# Shaping a nanobody against a DUF952 protein

The target was a eukaryotic DUF952 domain-containing protein. Its site combined a largely nonpolar helical surface, neighbouring loops and strands, and the C-terminal tail.

Target sequence: MAALYHLVQQSLWEATKAAGAPYKPPTYDADGFTHLTQDPALLLGVANHFYAAIAGPFLVLEIDPARLPDKVVFEPAAPVGTTPAVHADAVLFPHLYGPIPAAAVVRELAVERGGDGAFLSIQGLPQARLLAG

Starting nanobody: EVQLVESGGGVVQPGGSLRLSCAASGFTLSSYDMYWYRQAAGIERELIATILSSGSPLYVDSVKGRFTISRDNSENTMYLQMNSLRAEDTGLYYCARFELGRSLTVYWGQGTLVTVSS

This is the structural model for those sequences.
């Protein structure tokens, strides 16, 4: 199975590893699962949409799903006010029903940000770097 | 309901130009980061340009200097001006918007086909 990805504040990830605990993202208690991304082409969009206003360095965790002890379910996002038959994309997003253990992380990929907080690139992935116009 | 409709694709010779449009409905386009992706046959979609909600454009290196992303907030439409087109620009072009609910949602249009051939 192809790798899965998760954006994380570096400080939170490092604190979790130092404590010897699996990582729960800050939204975990409200959502009931960990948001993952399968398609690495979407990661900069996710980063800029969710995290541009949060200062500080981020990482992308590259996760081997075979090393996850908890269930990963690929679930469709339910668009508000629309039917699935109208959308060209039946996009299934991975939801991990549990935290991320350090043992499941195969790479910690550095993330470049611009001076305005924009997410520009992720080291080690094929997506080309975004450049200011 | 959220909809994105791409248009403006066509067949063009190398060195030519096209202007793609992404008409948005069901939301205010300028309140969101907006994205252009392209997909050549047999290849994964790739992000090529974005216009952040602030209005700041970002481009991948392969299109920077040749493509210009812009928006017209009064028409709720994003544009991609594509100049100096090359054979490798051939593909299906999609605009996209991300949505956060309990799940990540990506709203795509149906795409508009750009063919660059001599």
């Amino acid at each position: 199975m192809a790798a899965l990805y998760h954006l994380v504040q570096q400080s939170l990830w490092e604190a979790t590893k130092a404590a010897g605990a699996p990582y729960k993202p800050p939204t975990y208690d409200a959502d009931g699962f960990t948001h993952l991304t399968q398609d690495p082409a979407l990661l900069l969009g996710v980063a800029n949409h969710f995290y541009a206003a949060i200062a500080g360095p981020f990482l992308v965790l590259e996760i081997d799903p075979a090393r996850l002890p908890d269930k990963v379910v690929f679930e469709p996002a339910a668009p508000v006010g629309t039917t699935p038959a109208v959308h060209a994309d039946a996009v299934l997003f991975p939801h991990l029903y549990g935290p991320i253990p350090a043992a499941a992380v195969v790479r910690e990929l550095a993330v470049e940000r611009g001076g305005d907080g924009a997410f520009l690139s992720i080291q080690g992935l094929p997506q080309a770097r975004l450049l200011a116009g | 309901e959220v909809q994105l409709v791409e248009s403006g694709g066509g067949v063009v010779q190398p060195g030519g130009s096209l202007r793609l449009s992404c008409a948005a409905s069901g939301f205010t386009l300028s309140s969101y980061d907006m994205y252009w992706y392209r997909q050549a046959a047999g290849i994964e979609r790739e992000l090529i340009a974005t216009i952040l909600s602030s209005g700041s454009p970002l481009y991948v290196d392969s299109v920077k200097g040749r493509f210009t992303i812009s928006r017209d907030n009064s028409e709720n439409t994003m544009y991609l001006q594509m100049n100096s087109l090359r054979a490798e620009d051939t593909g299906l072009y999609y605009c996209a918007r991300f949505e956060l609910g309990r799940s990540l949602t990506v709203y795509w249009g149906q795409g508009t086909l750009v063919t660059v051939s001599s």

Residues are numbered sequentially along each chain, not by an antibody scheme. The binder's CDR2 loop began alongside target Leu130 to Gly133, while CDR3 covered target Val46, His49, Phe50 and Phe93. All structures and outcomes here were computed, and only experiments could confirm them.

## Round 1

Binder aspartate 33 was changed to asparagine, and serine 103 to histidine. Asp33 had grazed target Asn48 and His49, while Ser103 touched target Ala77 and hydrogen-bonded to His95.

The pair gave a predicted gain and became the current lead. Asn33 hydrogen-bonded to the target's Asn48 backbone and His103 rested against His95, although binder Tyr107 left target His87. An amide can donate a hydrogen bond where a carboxylate cannot, which may have helped, but neither change was tested alone.

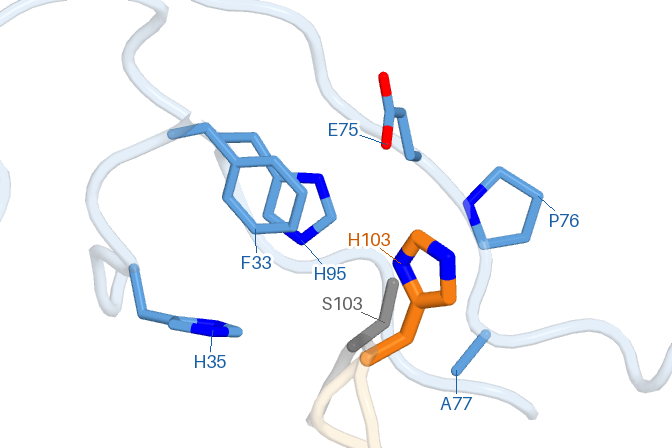
Serine 103 to histidine near target Ala77 and His95, with the old side chain gray, the new one orange and target residues blue. In every panel, a dashed line is a polar contact in that particular model; the text follows the consensus of the predictions, so the two can differ.

## Round 2

Binder asparagine 33 went to threonine, and leucine 58 to valine. Asn33 had bonded to target Asn48, and Leu58 lay among target Leu120, Leu130, Leu131 and Ala132.

The variant ranked far worse and was dropped. It could not be placed reliably on the target, so either change could have been responsible.

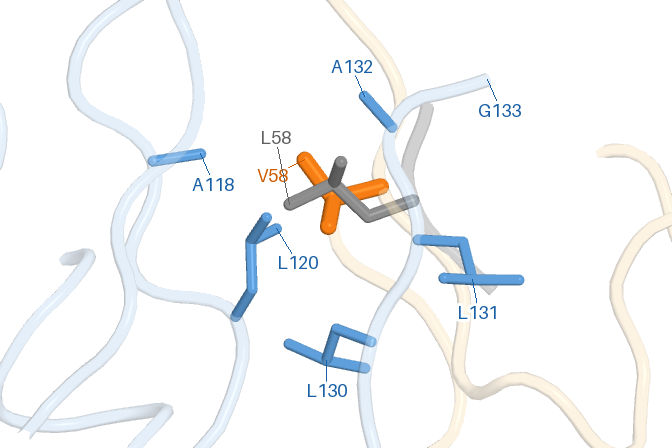
Leucine 58 to valine near target Leu120, Leu130 and Leu131.

## Round 3

Binder phenylalanine 98, which covered target Leu42, Gly45, Val46 and His49, was changed to tyrosine.

The ranking hardly moved, and Phe98 stayed. Tyrosine kept the other ring contacts but met target Leu42 through a hydrogen bond to its backbone, apparently an even trade.

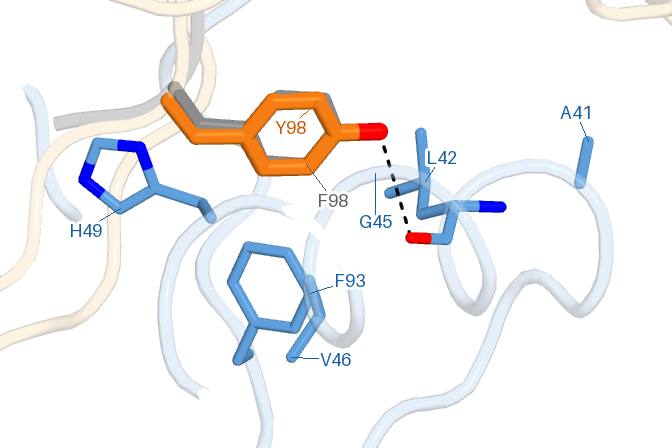
Phenylalanine 98 to tyrosine near target Leu42, Gly45, Val46 and His49.

## Round 4

This round changed binder tyrosine 32 to phenylalanine and threonine 105 to valine. Tyr32 had brushed target His49, and Thr105 sat against target Ala77.

The result was level with the current lead, and neither change was kept. Phe32 had no lasting contact, Val105 only skimmed target Ala77 and Phe93, and binder Arg102 reached target Phe33. Removing both hydroxyls seemed to add little packing.

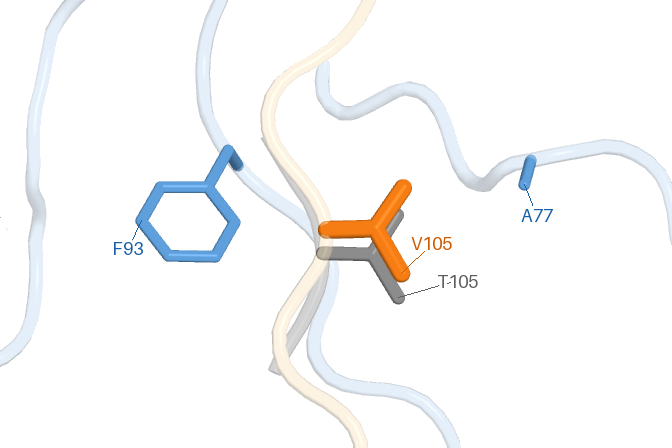
Threonine 105 to valine near target Ala77 and Phe93.

## Round 5

Binder glutamate 99, in marginal contact with target His49, was changed to glycine.

This design was expected to be a stronger binder and became the current lead. The Gly99 backbone hydrogen-bonded to target His49. Shedding a charged side chain and gaining flexibility may have let CDR3 settle against the helix.

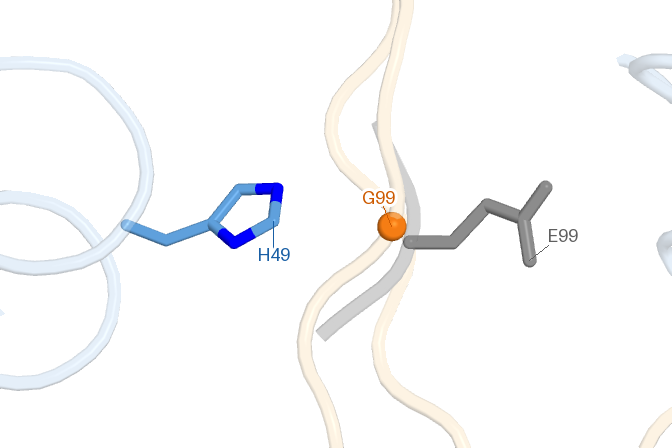
Glutamate 99 to glycine beside target His49.

## Round 6

Binder proline 57 was changed to leucine. Its backbone had hydrogen-bonded to that of target Gly133.

Predicted binding was essentially unchanged, so proline remained. The bond survived, probably because it needed no particular side chain. Elsewhere, binder Leu47 gained contact with target Leu44, while binder Leu58 lost target Leu131.

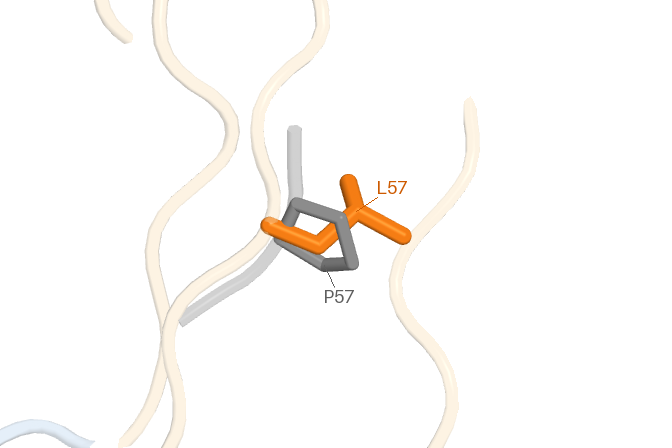
Proline 57 to leucine, with no target residue near enough to be drawn.

## Round 7

Binder glycine 99, whose backbone bonded to target His49, was changed to histidine.

A predicted loss followed, and glycine was retained. His99 touched target Val80, and the His49 bond passed to binder Phe98. Binder Trp108 gained target Asp89, but binder Arg102 lost its backbone bond to target His35. As with glutamate, a sizeable side chain may have hindered the loop's fit.

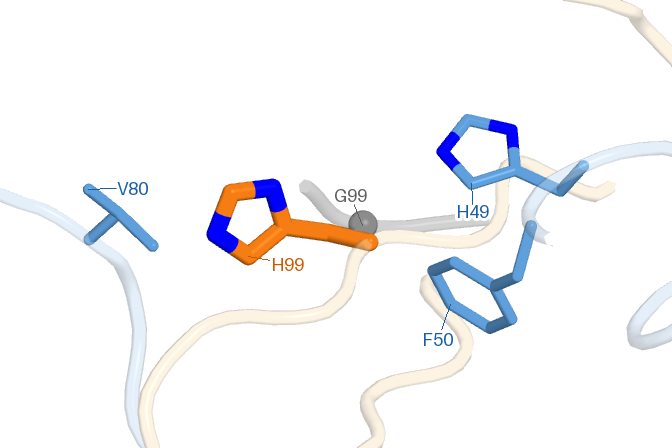
Glycine 99 to histidine near target His49, Phe50 and Val80.

## Round 8

Binder leucine 58, nestled between target Leu120 and the tail, was changed to tryptophan.

The predicted loss was large, and the change was discarded. No dependable binding arrangement emerged. The indole ring was plausibly too bulky for this space.

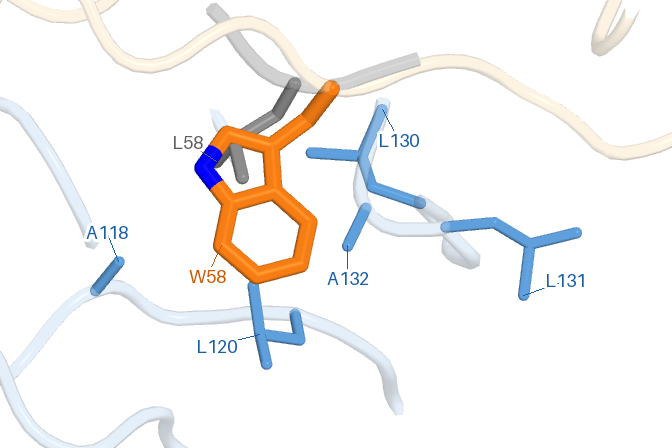
Leucine 58 to tryptophan near target Leu120, Leu130 and Ala132.

## Round 9

Binder valine 106, which leaned on target Phe93, was changed to proline.

This was expected to hurt badly, so valine stayed. Pro106 touched target Leu42 instead, while binder Leu104 and Thr105 picked up target His35 and Phe93, respectively. Proline restricts the backbone and lacks an amide hydrogen, so it may have distorted CDR3 despite those added contacts.

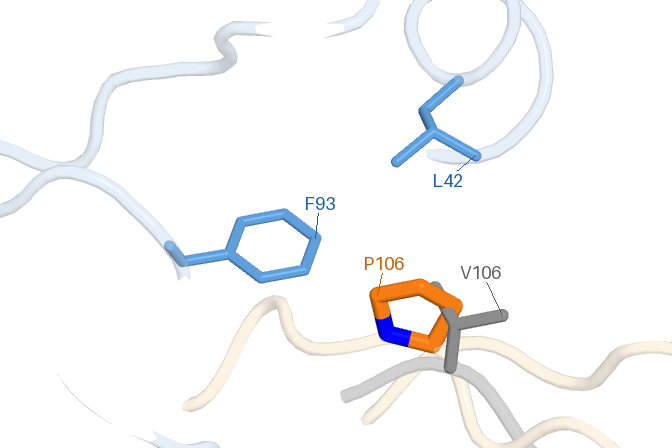
Valine 106 to proline near target Leu42 and Phe93.

## Round 10

Binder leucine 58 was changed to isoleucine, at its contact with target Leu120 and Leu130 to Ala132.

The design ranked far below the current lead and was set aside, its position on the target uncertain. Because these side chains are equal in size and similarly nonpolar, the result suggested that the location of the branch mattered.

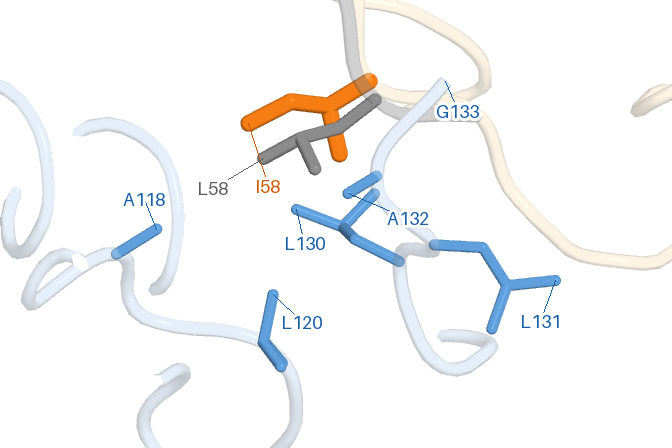
Leucine 58 to isoleucine near target Leu120, Leu130 and Leu131.

## Round 11

Binder threonine 105, resting on target Ala77, was changed to valine.

It ranked better and was carried forward. Val105 met target Val86, while binder Leu47 and Leu104 gained target Leu44 and His35, respectively. The backbone bond to target His49 moved from binder Gly99 to Phe98, and binder Arg102 lost its bond to target His35.

A methyl in place of a hydroxyl probably suited these nonpolar neighbours. In round 4, the accompanying Phe32 or the presence of Glu99 may have masked that benefit.

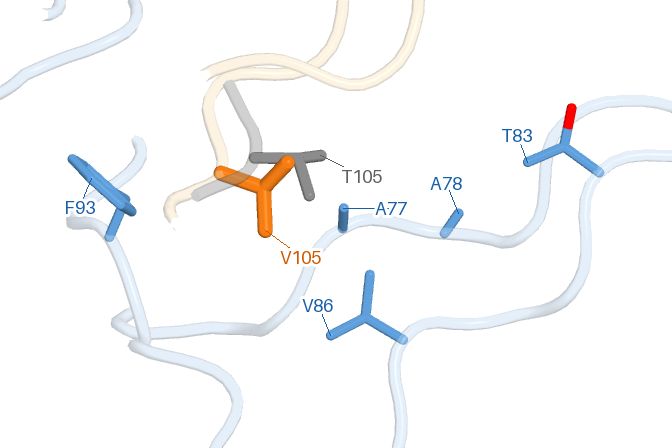
Threonine 105 to valine near target Ala77, Val86 and Phe93.

## Round 12

Binder proline 57, still backbone-bonded to target Gly133, was changed to leucine in the updated lead.

Again the ranking held steady, and the change was not adopted. The bond persisted while binder Leu58 lost target Leu131, suggesting a tolerant position with little to gain.

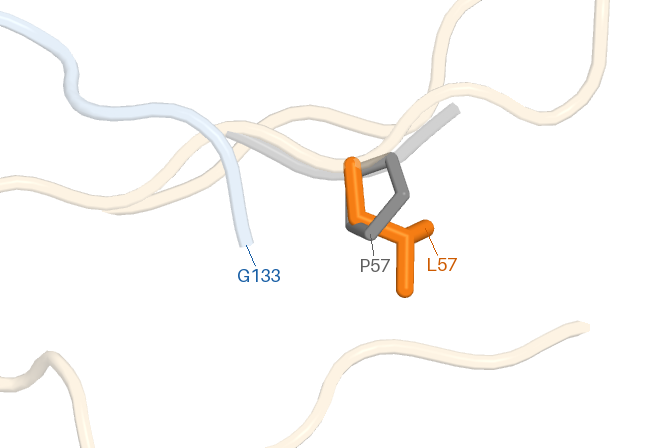
Proline 57 to leucine beside target Gly133.

## Round 13

Binder leucine 100, by then only grazing target Pro84 and Val86, was changed to threonine.

The variant was expected to be a weaker binder, and leucine was kept. Thr100 brushed target His49, and binder Val106 gained target Leu42, but binder Phe98 lost its backbone bond to target His49. The cost may therefore have come indirectly, through a shift in the loop.

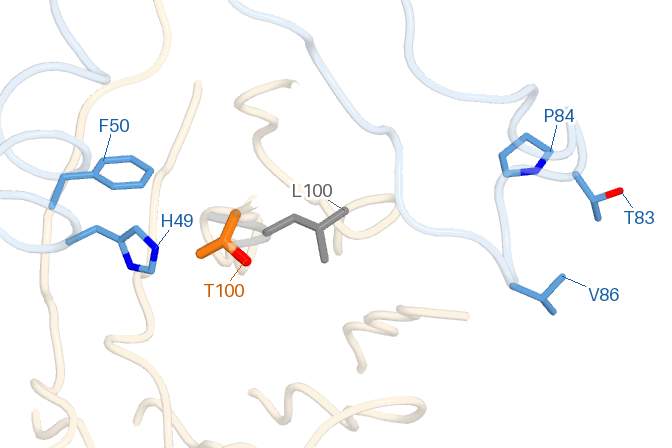
Leucine 100 to threonine near target His49, Pro84 and Val86.

## Round 14

Binder arginine 102, which formed a salt bridge with target Asp31, was changed to histidine.

Neither gain nor loss was predicted, and arginine stayed. His102 hydrogen-bonded to target Asp31, so a polar partner apparently sufficed. Binder Val106 gained target Leu42, while binder Tyr35, His103 and Trp108 lost interactions with target Gly45, Ala77 and Val91, respectively.

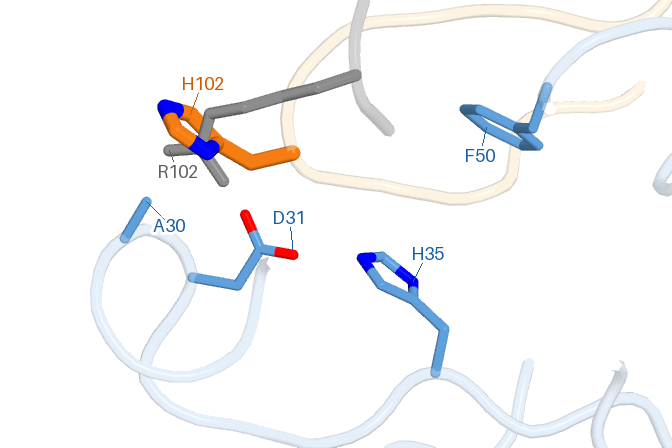
Arginine 102 to histidine near target Asp31 and His35.

## Round 15

Binder leucine 58 went to aspartate, glycine 101 to lysine, and tyrosine 107 to serine. Leu58 had nestled against target Leu120 and the tail. Gly101 had lightly touched target His49 and Phe50, and Tyr107 target Val86.

Together they brought a large predicted loss and were rejected. No reliable complex was obtained. Placing a charge among leucines was a likely cause, though the other changes could have contributed.

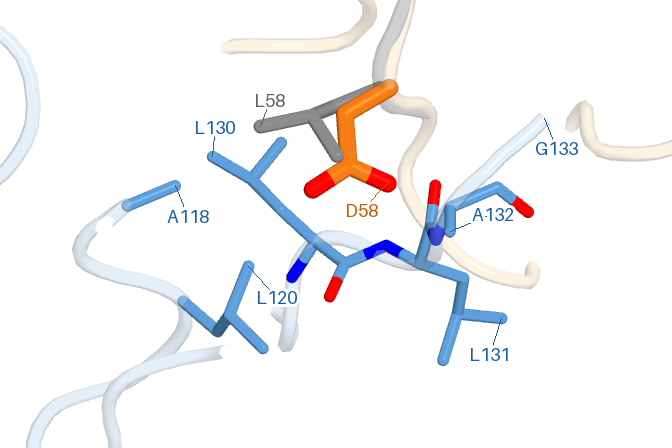
Leucine 58 to aspartate, overlaid on the earlier design's pose, near target Leu120 and Leu130.

## Round 16

Binder phenylalanine 98, lying across target Leu42, Gly45, Val46 and His49, was changed to methionine.

This ranked worse and was not kept. Met98 preserved the backbone bond to target His49 but no longer packed against it. Binder Leu47 lost target Leu44, and binder Val106 gained target Leu42. Since tyrosine had been tolerated, a flat aromatic ring probably covered this helix better.

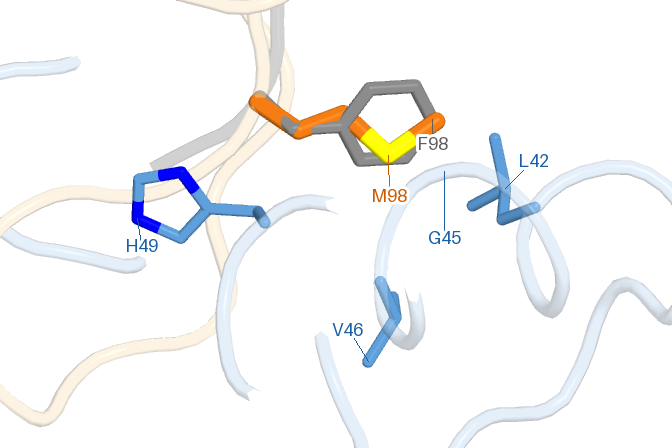
Phenylalanine 98 to methionine near target Leu42, Gly45, Val46 and His49.

## Round 17

Binder phenylalanine 98 went to aspartate, histidine 103 to asparagine, and valine 106 to isoleucine. On the target, Phe98 had covered the helix around Gly45, His103 had touched Ala77, and Val106 had met Val91 and Phe93.

A much weaker binder was predicted, leaving the current lead in place. Its contacts could not be modelled with confidence. Swapping a ring for a charge on a nonpolar surface seemed the likeliest problem, but it was not isolated.

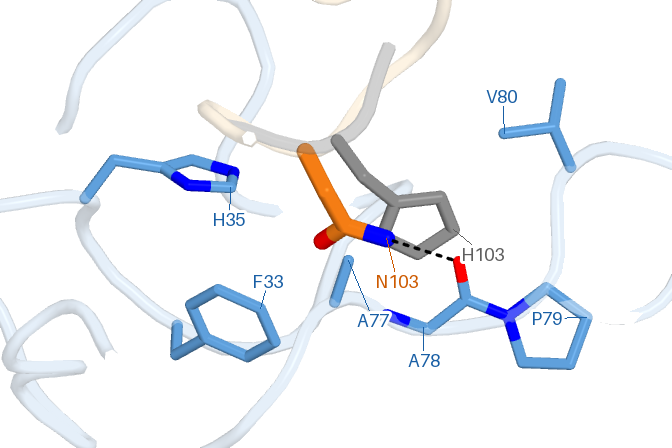
Histidine 103 to asparagine near target His35, Ala77 and Ala78.

## Round 18

Binder leucine 29 went to phenylalanine, serine 56 to threonine, and proline 57 to leucine. Only Pro57 had made steady contact, through its backbone bond to target Gly133.

The combination was expected to help and became the current lead. Thr56 hydrogen-bonded to target Asp116, Leu57 kept the backbone bond, and Phe29 made no lasting contact. Binder Leu52 gained target Asn48, while binder Leu58 lost target Leu131. With Leu57 neutral on its own, the Thr56 bond was a plausible explanation, but no single change could be credited.

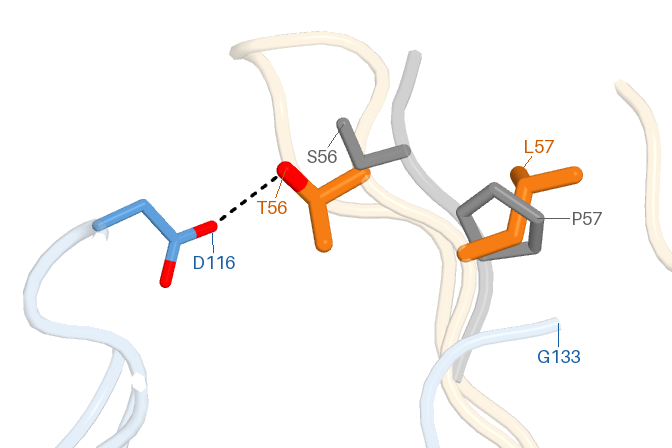
Proline 57 to leucine and serine 56 to threonine near target Asp116 and Gly133.

## What the target wants from a binder

The round 18 design was the best overall, ranking far above the start with a confidently predicted interface. It carried Phe29, Asn33, Thr56, Leu57, Gly99, His103 and Val105.

Final sequence: EVQLVESGGGVVQPGGSLRLSCAASGFTFSSYNMYWYRQAAGIERELIATILSSGTLLYVDSVKGRFTISRDNSENTMYLQMNSLRAEDTGLYYCARFGLGRHLVVYWGQGTLVTVSS

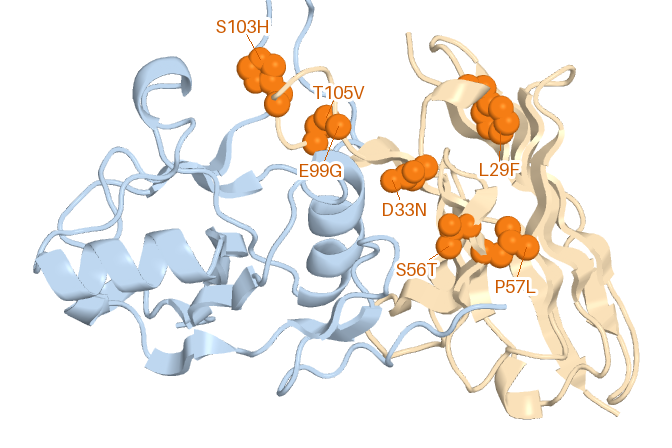
The whole final complex, with the target pale blue, the binder pale orange and side chains that differ from the start as orange spheres.

The predictions favored two nonpolar anchors. Binder Leu58 fitted against target Leu120 and Leu130, flanked by backbone bonds from positions 57 and 59 to the tail. An aromatic ring at binder position 98 covered the target helix, while binder Leu104, Val106 and Trp108 extended the patch over target Phe50, Val91 and Phe93.

Around these anchors, the predictions preferred a binder with glycine at 99, leucine at 100 and, in that setting, valine at 105. Arginine or histidine at 102 could partner target Asp31. Binder Asn33 and Thr56 supplied hydrogen bonds and His103 added packing, though each was favored only in combination.

The changes to avoid, by these predictions, were reshaping or enlarging binder Leu58, removing the ring at 98, adding bulk at 99 and putting proline at 106. Charge at either anchor also looked unfavorable, though it was tried only alongside other changes.